The antibody Fv covered a surface made mostly of strands and loops on the molybdopterin synthase sulfur carrier subunit from Alphaproteobacteria, where exposed hydrophobic side chains lay among polar and charged ones. All structures and outcomes described here came from a model's predictions, and none was measured in a laboratory.

Target sequence: MIKILYFGRLRENVGRREETLAMPEDVTTISALKQWLNTEHELDGALQDPSVKTMVNQTLVHGDVALSGDEEVGFLPPVGGG

Starting Fv: VH: QVQLVQSGAEVKKPGSSVKVSCKASGGLDDDDFIHWVRQAPGQGLEWMGIIILDFGRTYYNQRFKGRVTITADESTSTAYMELSSLRSEDTAVYYCARSEFGENGFFGIDVWGQGTLVTVSS VL: DIVMTQTPLSLSVTPGQPASISCRSSQSFDYEGDGSFVHWYLQKPGQSPQLLIYEASKLASGVPDRFSGSGSGTDFTLKISRVEAEDVGVYYCMQTLQIPRTFGQGTKLEIK

Backbone model:
């Protein structure tokens, strides 16, 4: 099961702070996961916005990476104040 | 302001375990991350691990080779760090510390406990 | 692991003079926004560490503006424009880009 954390405005866009799911068929990378989530939650490409940072198991990633299906994935929009 | 209050100093023998508590006076919530950091006498800071309270998920510095266990009890707003198979080089001050997601950068620590001296000696 | 290397390890400064501390990472922080994962701490004698600078360049609450931070890539710098007696202690940089989180070795600042 993969665990997904939504932060900031993404919580409102998705309607939840977190979710846990089995990897969908043919979803084996961060890019594929983002595409699937955008479609599933009707996010209109919000997760592909270049200002949104992606962390996998508490490590910042740039570009596409493979997923085993047991990771924690965090989507982090730019934060205000602080 | 949130304060982190740790349990008192301990003296331990090699091969034993120690469990340090860390109580948050303002409570802990789902956005709080509790880190454990240690400092050997005259040495720098060494990050040991983190617990993400929302999931109870933990990440550890692998240099401890599974000897460290971090837990939390949300009903008492208390985090714990247990270090097993103690060695003399584990003599250090152990700090709990909080970061709140989105505050002070990504995982920037903003509140530190007072520290707990653990002395490992024969 | 990302190694954060601080220079100098010790610094003796006449009050009122500037000080500069360097922190170099073993991995490059090349992407825009990666500085959000570098922070600076001061540990005064007998105290717990306290946050000084977050996101490489932003002052934590209550920190005087004589402190400043900058950097990108592999090189990050903390500057004190005019050192005061209360600035004595050990300064640490920290990265939170990946697990494990790591600190620099520390820079001890003393008054000459």
């Amino acid at each position: 099961m993969i665990k997904i954390l939504y932060f900031g405005r993404l919580r409102e866009n998705v309607g939840r702070r977190e979710e846990t799911l089995a990897m969908p068929e043919d979803v084996t990378t961060i890019s594929a996961l983002k595409q699937w989530l955008n479609t599933e939650h009707e996010l209109d490409g919000a997760l592909q916005d270049p200002s949104v940072k992606t962390m996998v198991n508490q490590t910042l990633v740039h570009g596409d990476v493979a997923l085993s299906g047991d990771e924690e994935v965090g989507f982090l929009p730019p934060v205000g104040g602080g | 302001q949130v304060q982190l209050v740790q349990s008192g100093a301990e003296v331990k023998k090699p091969g034993s375990s120690v469990k340090v508590s860390c109580k948050a006076s303002g409570g802990l919530d789902d956005d709080d991350f509790i880190h454990w950091v240690r400092q050997a006498p005259g040495q720098g800071l060494e990050w040991m691990g983190i617990i993400i309270l929302d999931f109870g998920r933990t990440y550890y510095n692998q240099r401890f080779k599974g000897r460290v266990t971090i837990t939390a009890d949300e009903s008492t707003s208390t985090a714990y760090m247990e270090l097993s198979s103690l060695r003399s080089e584990d003599t250090a001050v152990y700090y709990c510390a909080r970061s709140e997601f989105g505050e002070n950068g990504f995982f920037g620590i903003d509140v530190w406990g007072q520290g707990t001296l653990v002395t490992v000696s024969s | 692991d990302i190694v954060m290397t601080q220079t100098p390890l010790s610094l003796s400064v006449t009050p009122g003079q500037p000080a500069s501390i360097s922190c170099r990472s073993s991995q490059s922080f090349d992407y825009e926004g990666d500085g959000s994962f570098v922070h600076w701490y001061l540990q005064k004698p007998g105290q717990s560490p306290q946050l000084l600078i977050y996101e490489a360049s932003k002052l934590a609450s209550g920190v005087p503006d004589r402190f400043s931070g900058s950097g990108s890539g592999t090189d990050f710098t903390l500057k004190i424009s005019r050192v005061e007696a209360e600035d004595v202690g050990v300064y640490y940089c920290m990265q939170t880009l990946q697990i494990p989180r790591t600190f620099g070795q520390g820079t001890k600042l003393e008054i000459k």

Binder residues are marked HC (heavy chain) or LC (light chain), and unmarked residues belong to the target. Numbering is sequential along each chain. Each candidate was made from the incumbent, the best design up to that point.

The first replacement, HC F55P in CDR-H2, removed a ring that lay against L5 and E18. The candidate was predicted to bind worse than the start. The model could not place it confidently, so any explanation is tentative, but proline both shrinks the side chain and restricts the backbone.

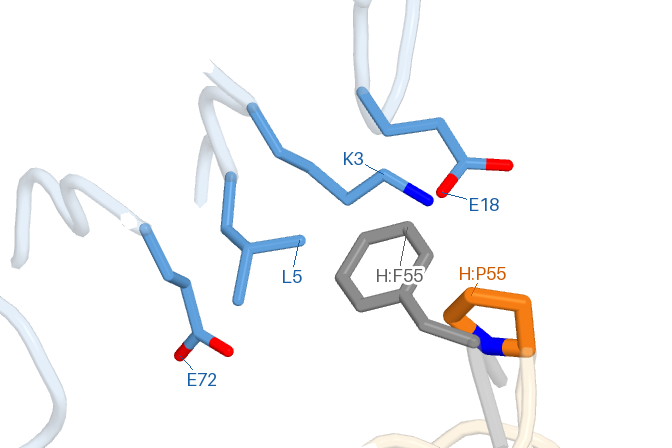
HC F55P laid onto the earlier pose near K3, L5, E18 and E72, with the old side chain gray, the new one orange and target residues blue. In every panel, a dashed line is a polar contact in that particular model; the discussion ignores those that don't recur across predictions.

HC F101I changed a CDR-H3 residue that rested on F7 and L76. Predicted affinity was about the same, and the incumbent stayed. Isoleucine held F7 but lost L76, while HC I52 reached F7, perhaps compensating.

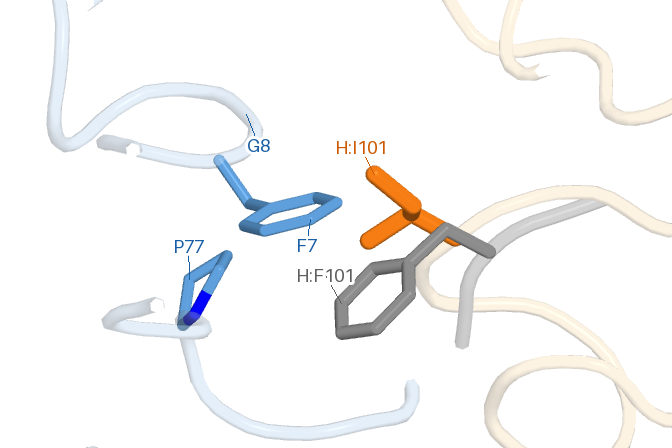
HC F101I near F7, G8 and P77, with the old binder laid onto the new pose.

HC F101L put leucine in place of the same ring on F7 and L76. The candidate was level with the incumbent by the score and was not kept. The pose shifted, and leucine touched F7 and P77. An aliphatic side chain apparently could stand in for the ring.

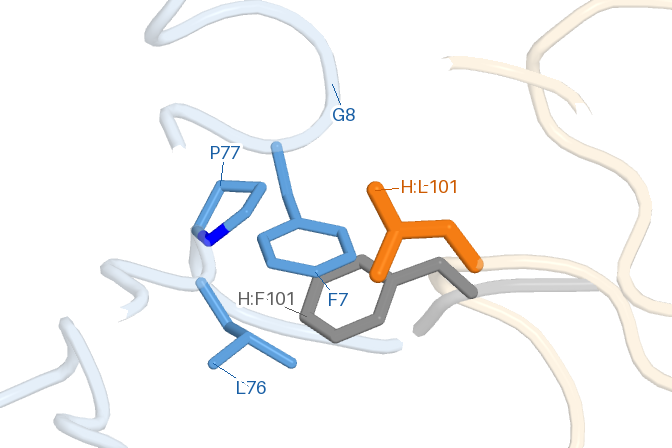
HC F101L near F7, G8, L76 and P77, overlaid in the new pose.

In CDR-H2, HC I52M replaced a residue that only grazed Q58. This candidate was predicted to bind better and became the incumbent. Methionine settled against F7, probably helped by its length and flexibility. HC D54 gained a backbone hydrogen bond with R17, although LC D34 lost its hydrogen bond to H62.

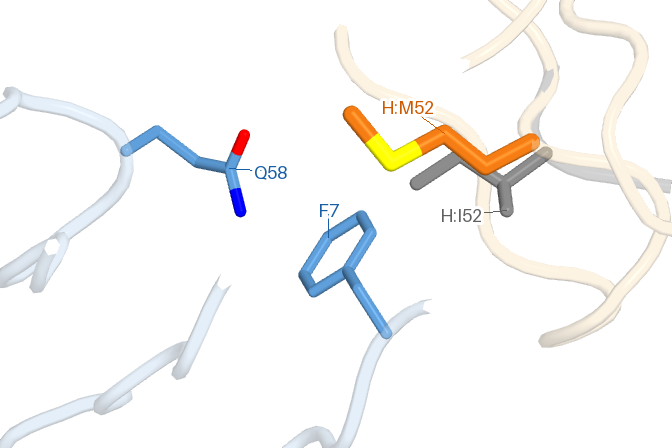
HC I52M near F7 and Q58, overlaid in the new pose.

LC I99Q introduced an amide in CDR-L3, where isoleucine leaned on Q58. Predicted affinity was lower, and isoleucine stayed. Glutamine still touched Q58, so the local contacts did not explain the result. Elsewhere, HC F107 came away from L76.

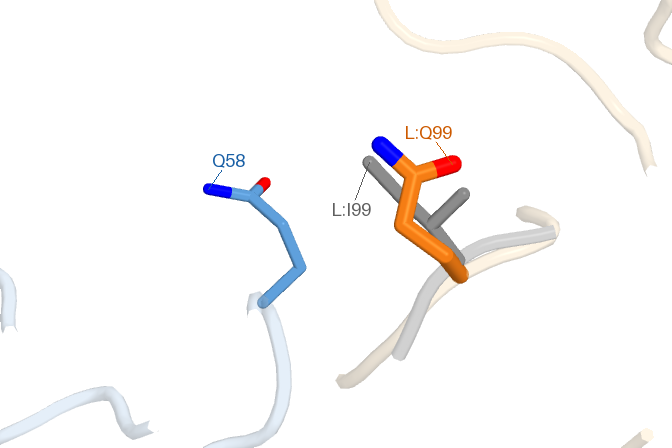
LC I99Q beside Q58.

One candidate combined HC D30E and HC F106R. The aspartate had brushed R11, while the phenylalanine lay against K53, L76 and V79. The pair was inferior by the score and was dropped. Glutamate formed a salt bridge with R17, and arginine kept L76 and V79 and hydrogen-bonded to the P77 backbone. However, LC L97 lost its backbone hydrogen bond with L60. That loss, or positive charge near K53, may have mattered, but neither replacement was tested alone.

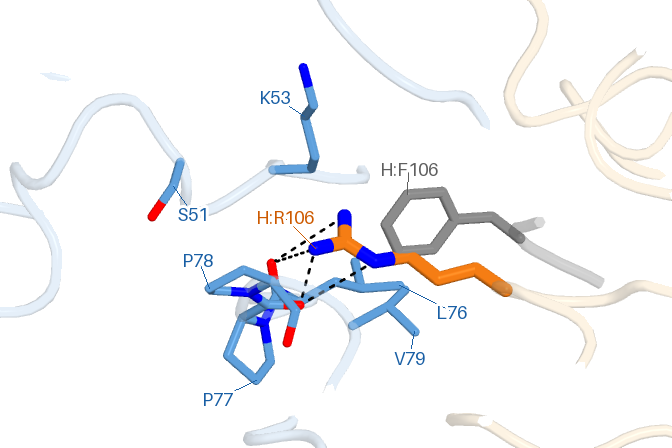
HC F106R among S51, K53, L76, P77, P78 and V79.

LC G33D added a side chain at a CDR-L1 position with no consistent target contact. Predicted to bind more tightly, this candidate took over as the incumbent. Aspartate formed a salt bridge with K53, and LC D34 regained its hydrogen bond to H62. Matching the lysine's charge was the likely benefit.

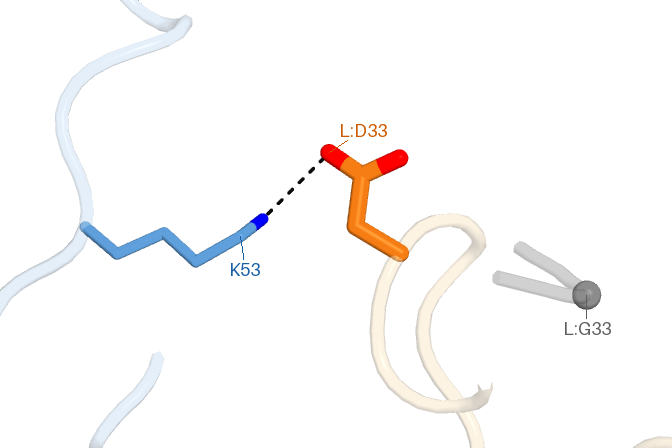
LC G33D beside K53, overlaid in the new pose.

Nearby, LC F37V shortened a side chain that rested on K53 and L60. Predicted affinity was higher, and the replacement was carried forward. Valine scarcely reached L60, but HC F106 now touched that leucine, and LC Y31 lay on both L60 and V61. Removing the ring may have given these neighbours room to pack.

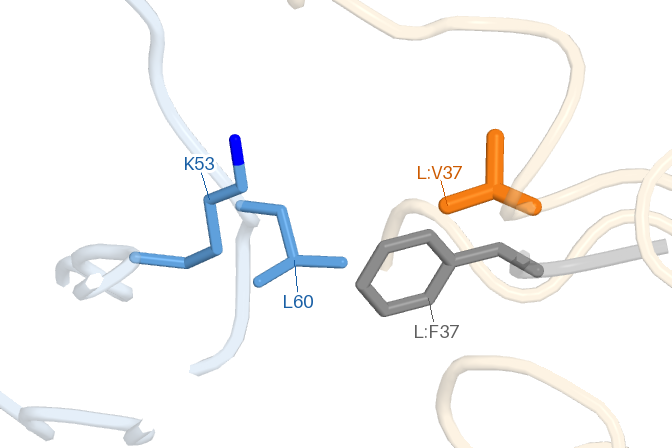
LC F37V near K53 and L60.

HC R57K and LC Y31E came together. The arginine lay on L5 and formed salt bridges with E18 and E72, despite the like charge of nearby K3. The tyrosine covered L60 and V61. By the model, the candidate was far less likely to bind, and the incumbent stood. Lysine kept L5 and E18 but lost E72, while glutamate found no stable partner. Either loss could have contributed.

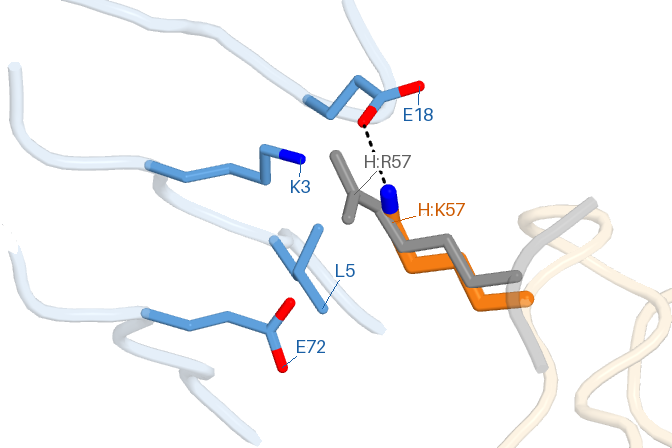
HC R57K among K3, L5, E18 and E72.

HC F55V replaced a ring that by then spanned L5, Y6, F7 and R17. The candidate was predicted to bind more weakly and was set aside. Valine retained only L5 and F7. As with proline, the side chain was probably too small for this broad patch.

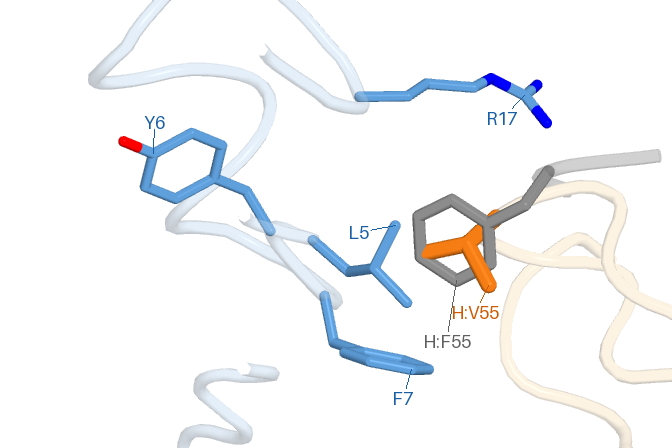
HC F55V near L5, Y6, F7 and R17.

In CDR-H3, HC F107L exchanged the phenylalanine on M55 for leucine. Predicted affinity was lower, so the ring stayed. Leucine made no lasting target contact, suggesting that hydrophobicity without the ring's reach was insufficient.

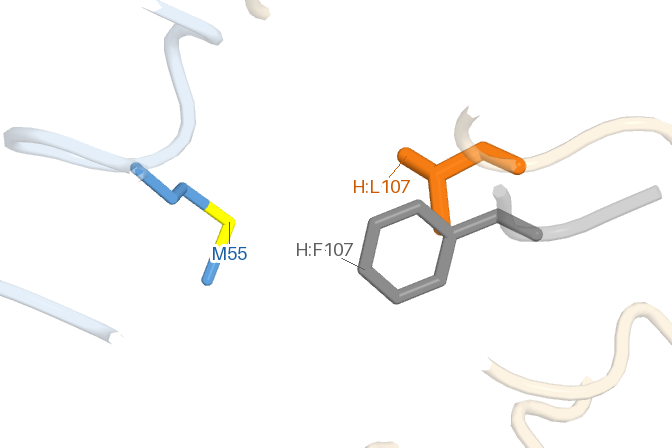
LC-neighbouring HC F107L beside M55.

HC F107H gave the same position on M55 a polar ring. This candidate was predicted to bind far worse and was discarded. The pose moved, and histidine left M55 and hydrogen-bonded to Q58. Together with the leucine result, this suggested that the methionine was best matched by a large nonpolar ring.

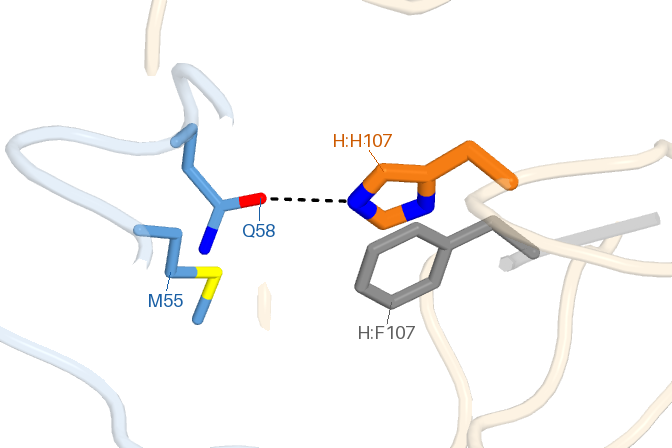
HC F107H near M55 and Q58.

HC G102V enlarged a CDR-H3 glycine that skimmed V79 and G80. It was far inferior by the score, and glycine was retained. Valine only brushed P77 and V79, and HC F55 lost Y6. These small changes hardly explained the drop, though the loop may have needed a backbone conformation that favors glycine.

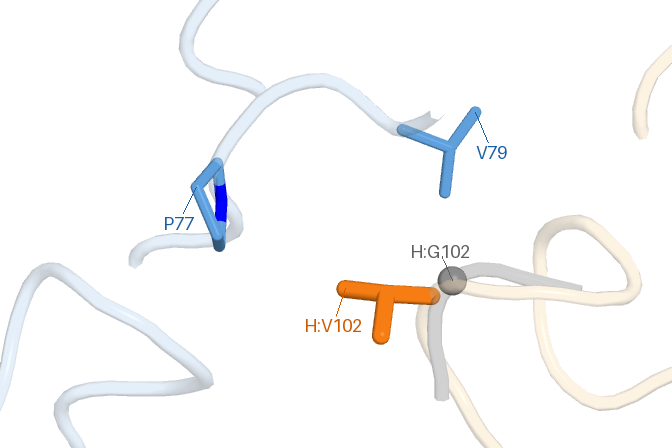
HC G102V near P77 and V79.

HC R57T removed the arginine that lay on L5 and paired with E18 and E72. Predicted affinity was much lower, leaving the incumbent in place. Threonine made only glancing contact with K3 and E72, and HC M52 lost F7. Being short and neutral, it could not replace the salt bridges, which probably accounted for much of the cost.

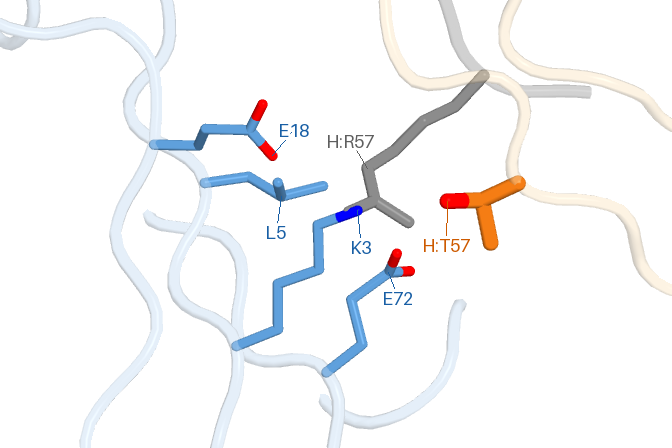
HC R57T among K3, L5, E18 and E72.

HC F101H altered a ring that now contacted F7, G8, L76, P77 and V79. The candidate was predicted to bind far more weakly and was not kept. Histidine held only F7 and L76. Since isoleucine and leucine had been tolerated in the starting design, polarity on this hydrophobic patch seemed a likelier cause than reduced coverage.

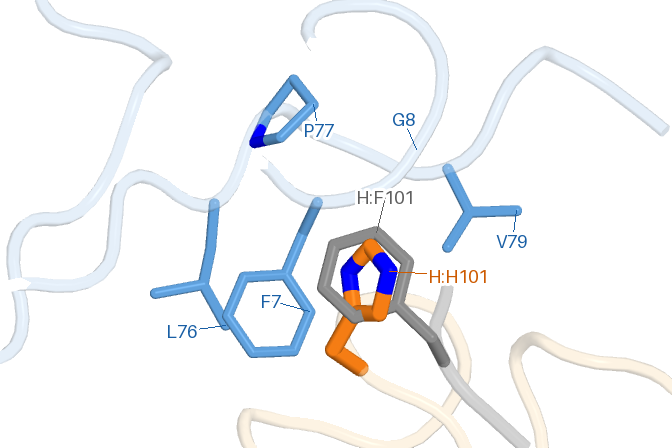
HC F101H among F7, G8, L76, P77 and V79.

HC Y59T replaced a CDR-H2 tyrosine that lay against Q58 and E72 and hydrogen-bonded to the latter. The model rated this candidate much less likely to bind, so tyrosine stayed. Threonine touched Q58 and hydrogen-bonded to it but lost E72, presumably for lack of length.

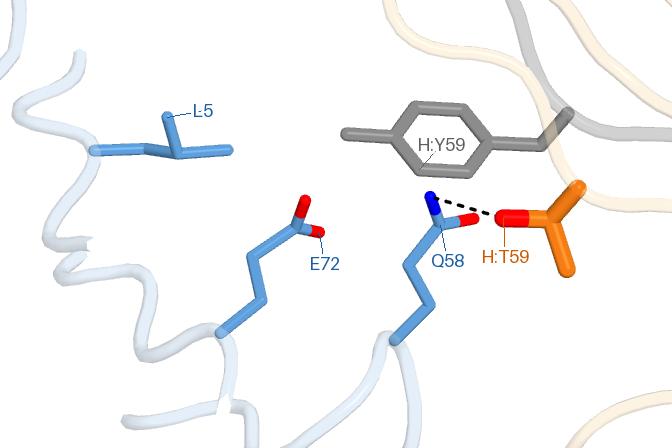
HC Y59T near L5, Q58 and E72.

HC F101L was paired with HC F106N. The former ring covered F7, G8, L76, P77 and V79, and the latter touched K53, L60 and L76. The candidate was predicted to bind better and became the incumbent. Leucine kept F7 and P77, asparagine just grazed L76, and the salt bridge from HC D31 to R11 gave way to one from HC D30. The reduced packing did not explain the gain. Leucine alone had been neutral, but in an earlier design, so neither replacement could be credited separately.

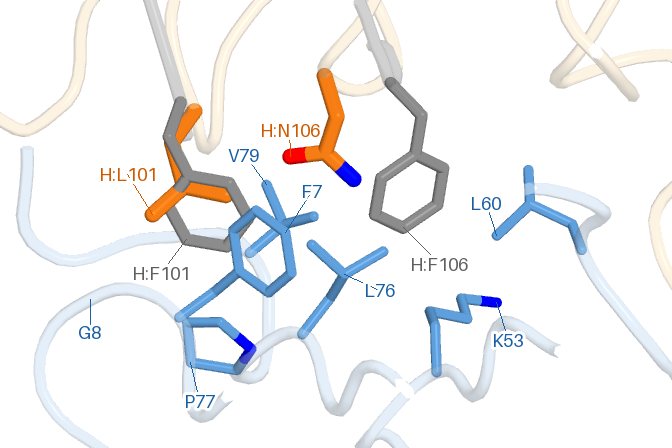
HC F101L and HC F106N among F7, G8, K53, L60, L76, P77 and V79.

That candidate was the best overall, carrying HC I52M, HC F101L, HC F106N, LC G33D and LC F37V. It was predicted to bind far better than the start, with a confidently modelled interface.

Final Fv: VH: QVQLVQSGAEVKKPGSSVKVSCKASGGLDDDDFIHWVRQAPGQGLEWMGIIMLDFGRTYYNQRFKGRVTITADESTSTAYMELSSLRSEDTAVYYCARSELGENGNFGIDVWGQGTLVTVSS VL: DIVMTQTPLSLSVTPGQPASISCRSSQSFDYEDDGSVVHWYLQKPGQSPQLLIYEASKLASGVPDRFSGSGSGTDFTLKISRVEAEDVGVYYCMQTLQIPRTFGQGTKLEIK

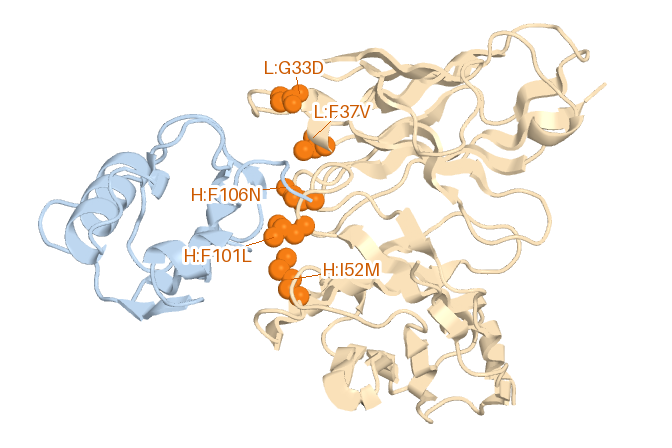
The final complex, with the target pale blue, the binder pale orange and side chains that differ from the start as orange spheres.

On this target, the predictions favored nonpolar cover for F7 and its surroundings: methionine at HC 52, phenylalanine at HC 55, and leucine, isoleucine or phenylalanine at HC 101. They also favored phenylalanine at HC 107 over M55, arginine at HC 57 for E18 and E72, and tyrosine at HC 59 for Q58 and E72. In the final model, the acidic HC D30 and HC D54 paired with R11 and R17, while LC Y31 and LC L97 through LC I99 lined the stretch from Q58 to H62.

The model preferred valine to phenylalanine at LC 37 and aspartate to glycine at LC 33, although the K53 salt bridge was absent from the final contacts. HC 106 did not need a ring, at least alongside leucine at HC 101. The predictions argued against smaller side chains at HC 55, HC 57, HC 59 and HC 107, histidine at HC 101 or HC 107, glutamine at LC 99, and valine in place of HC G102.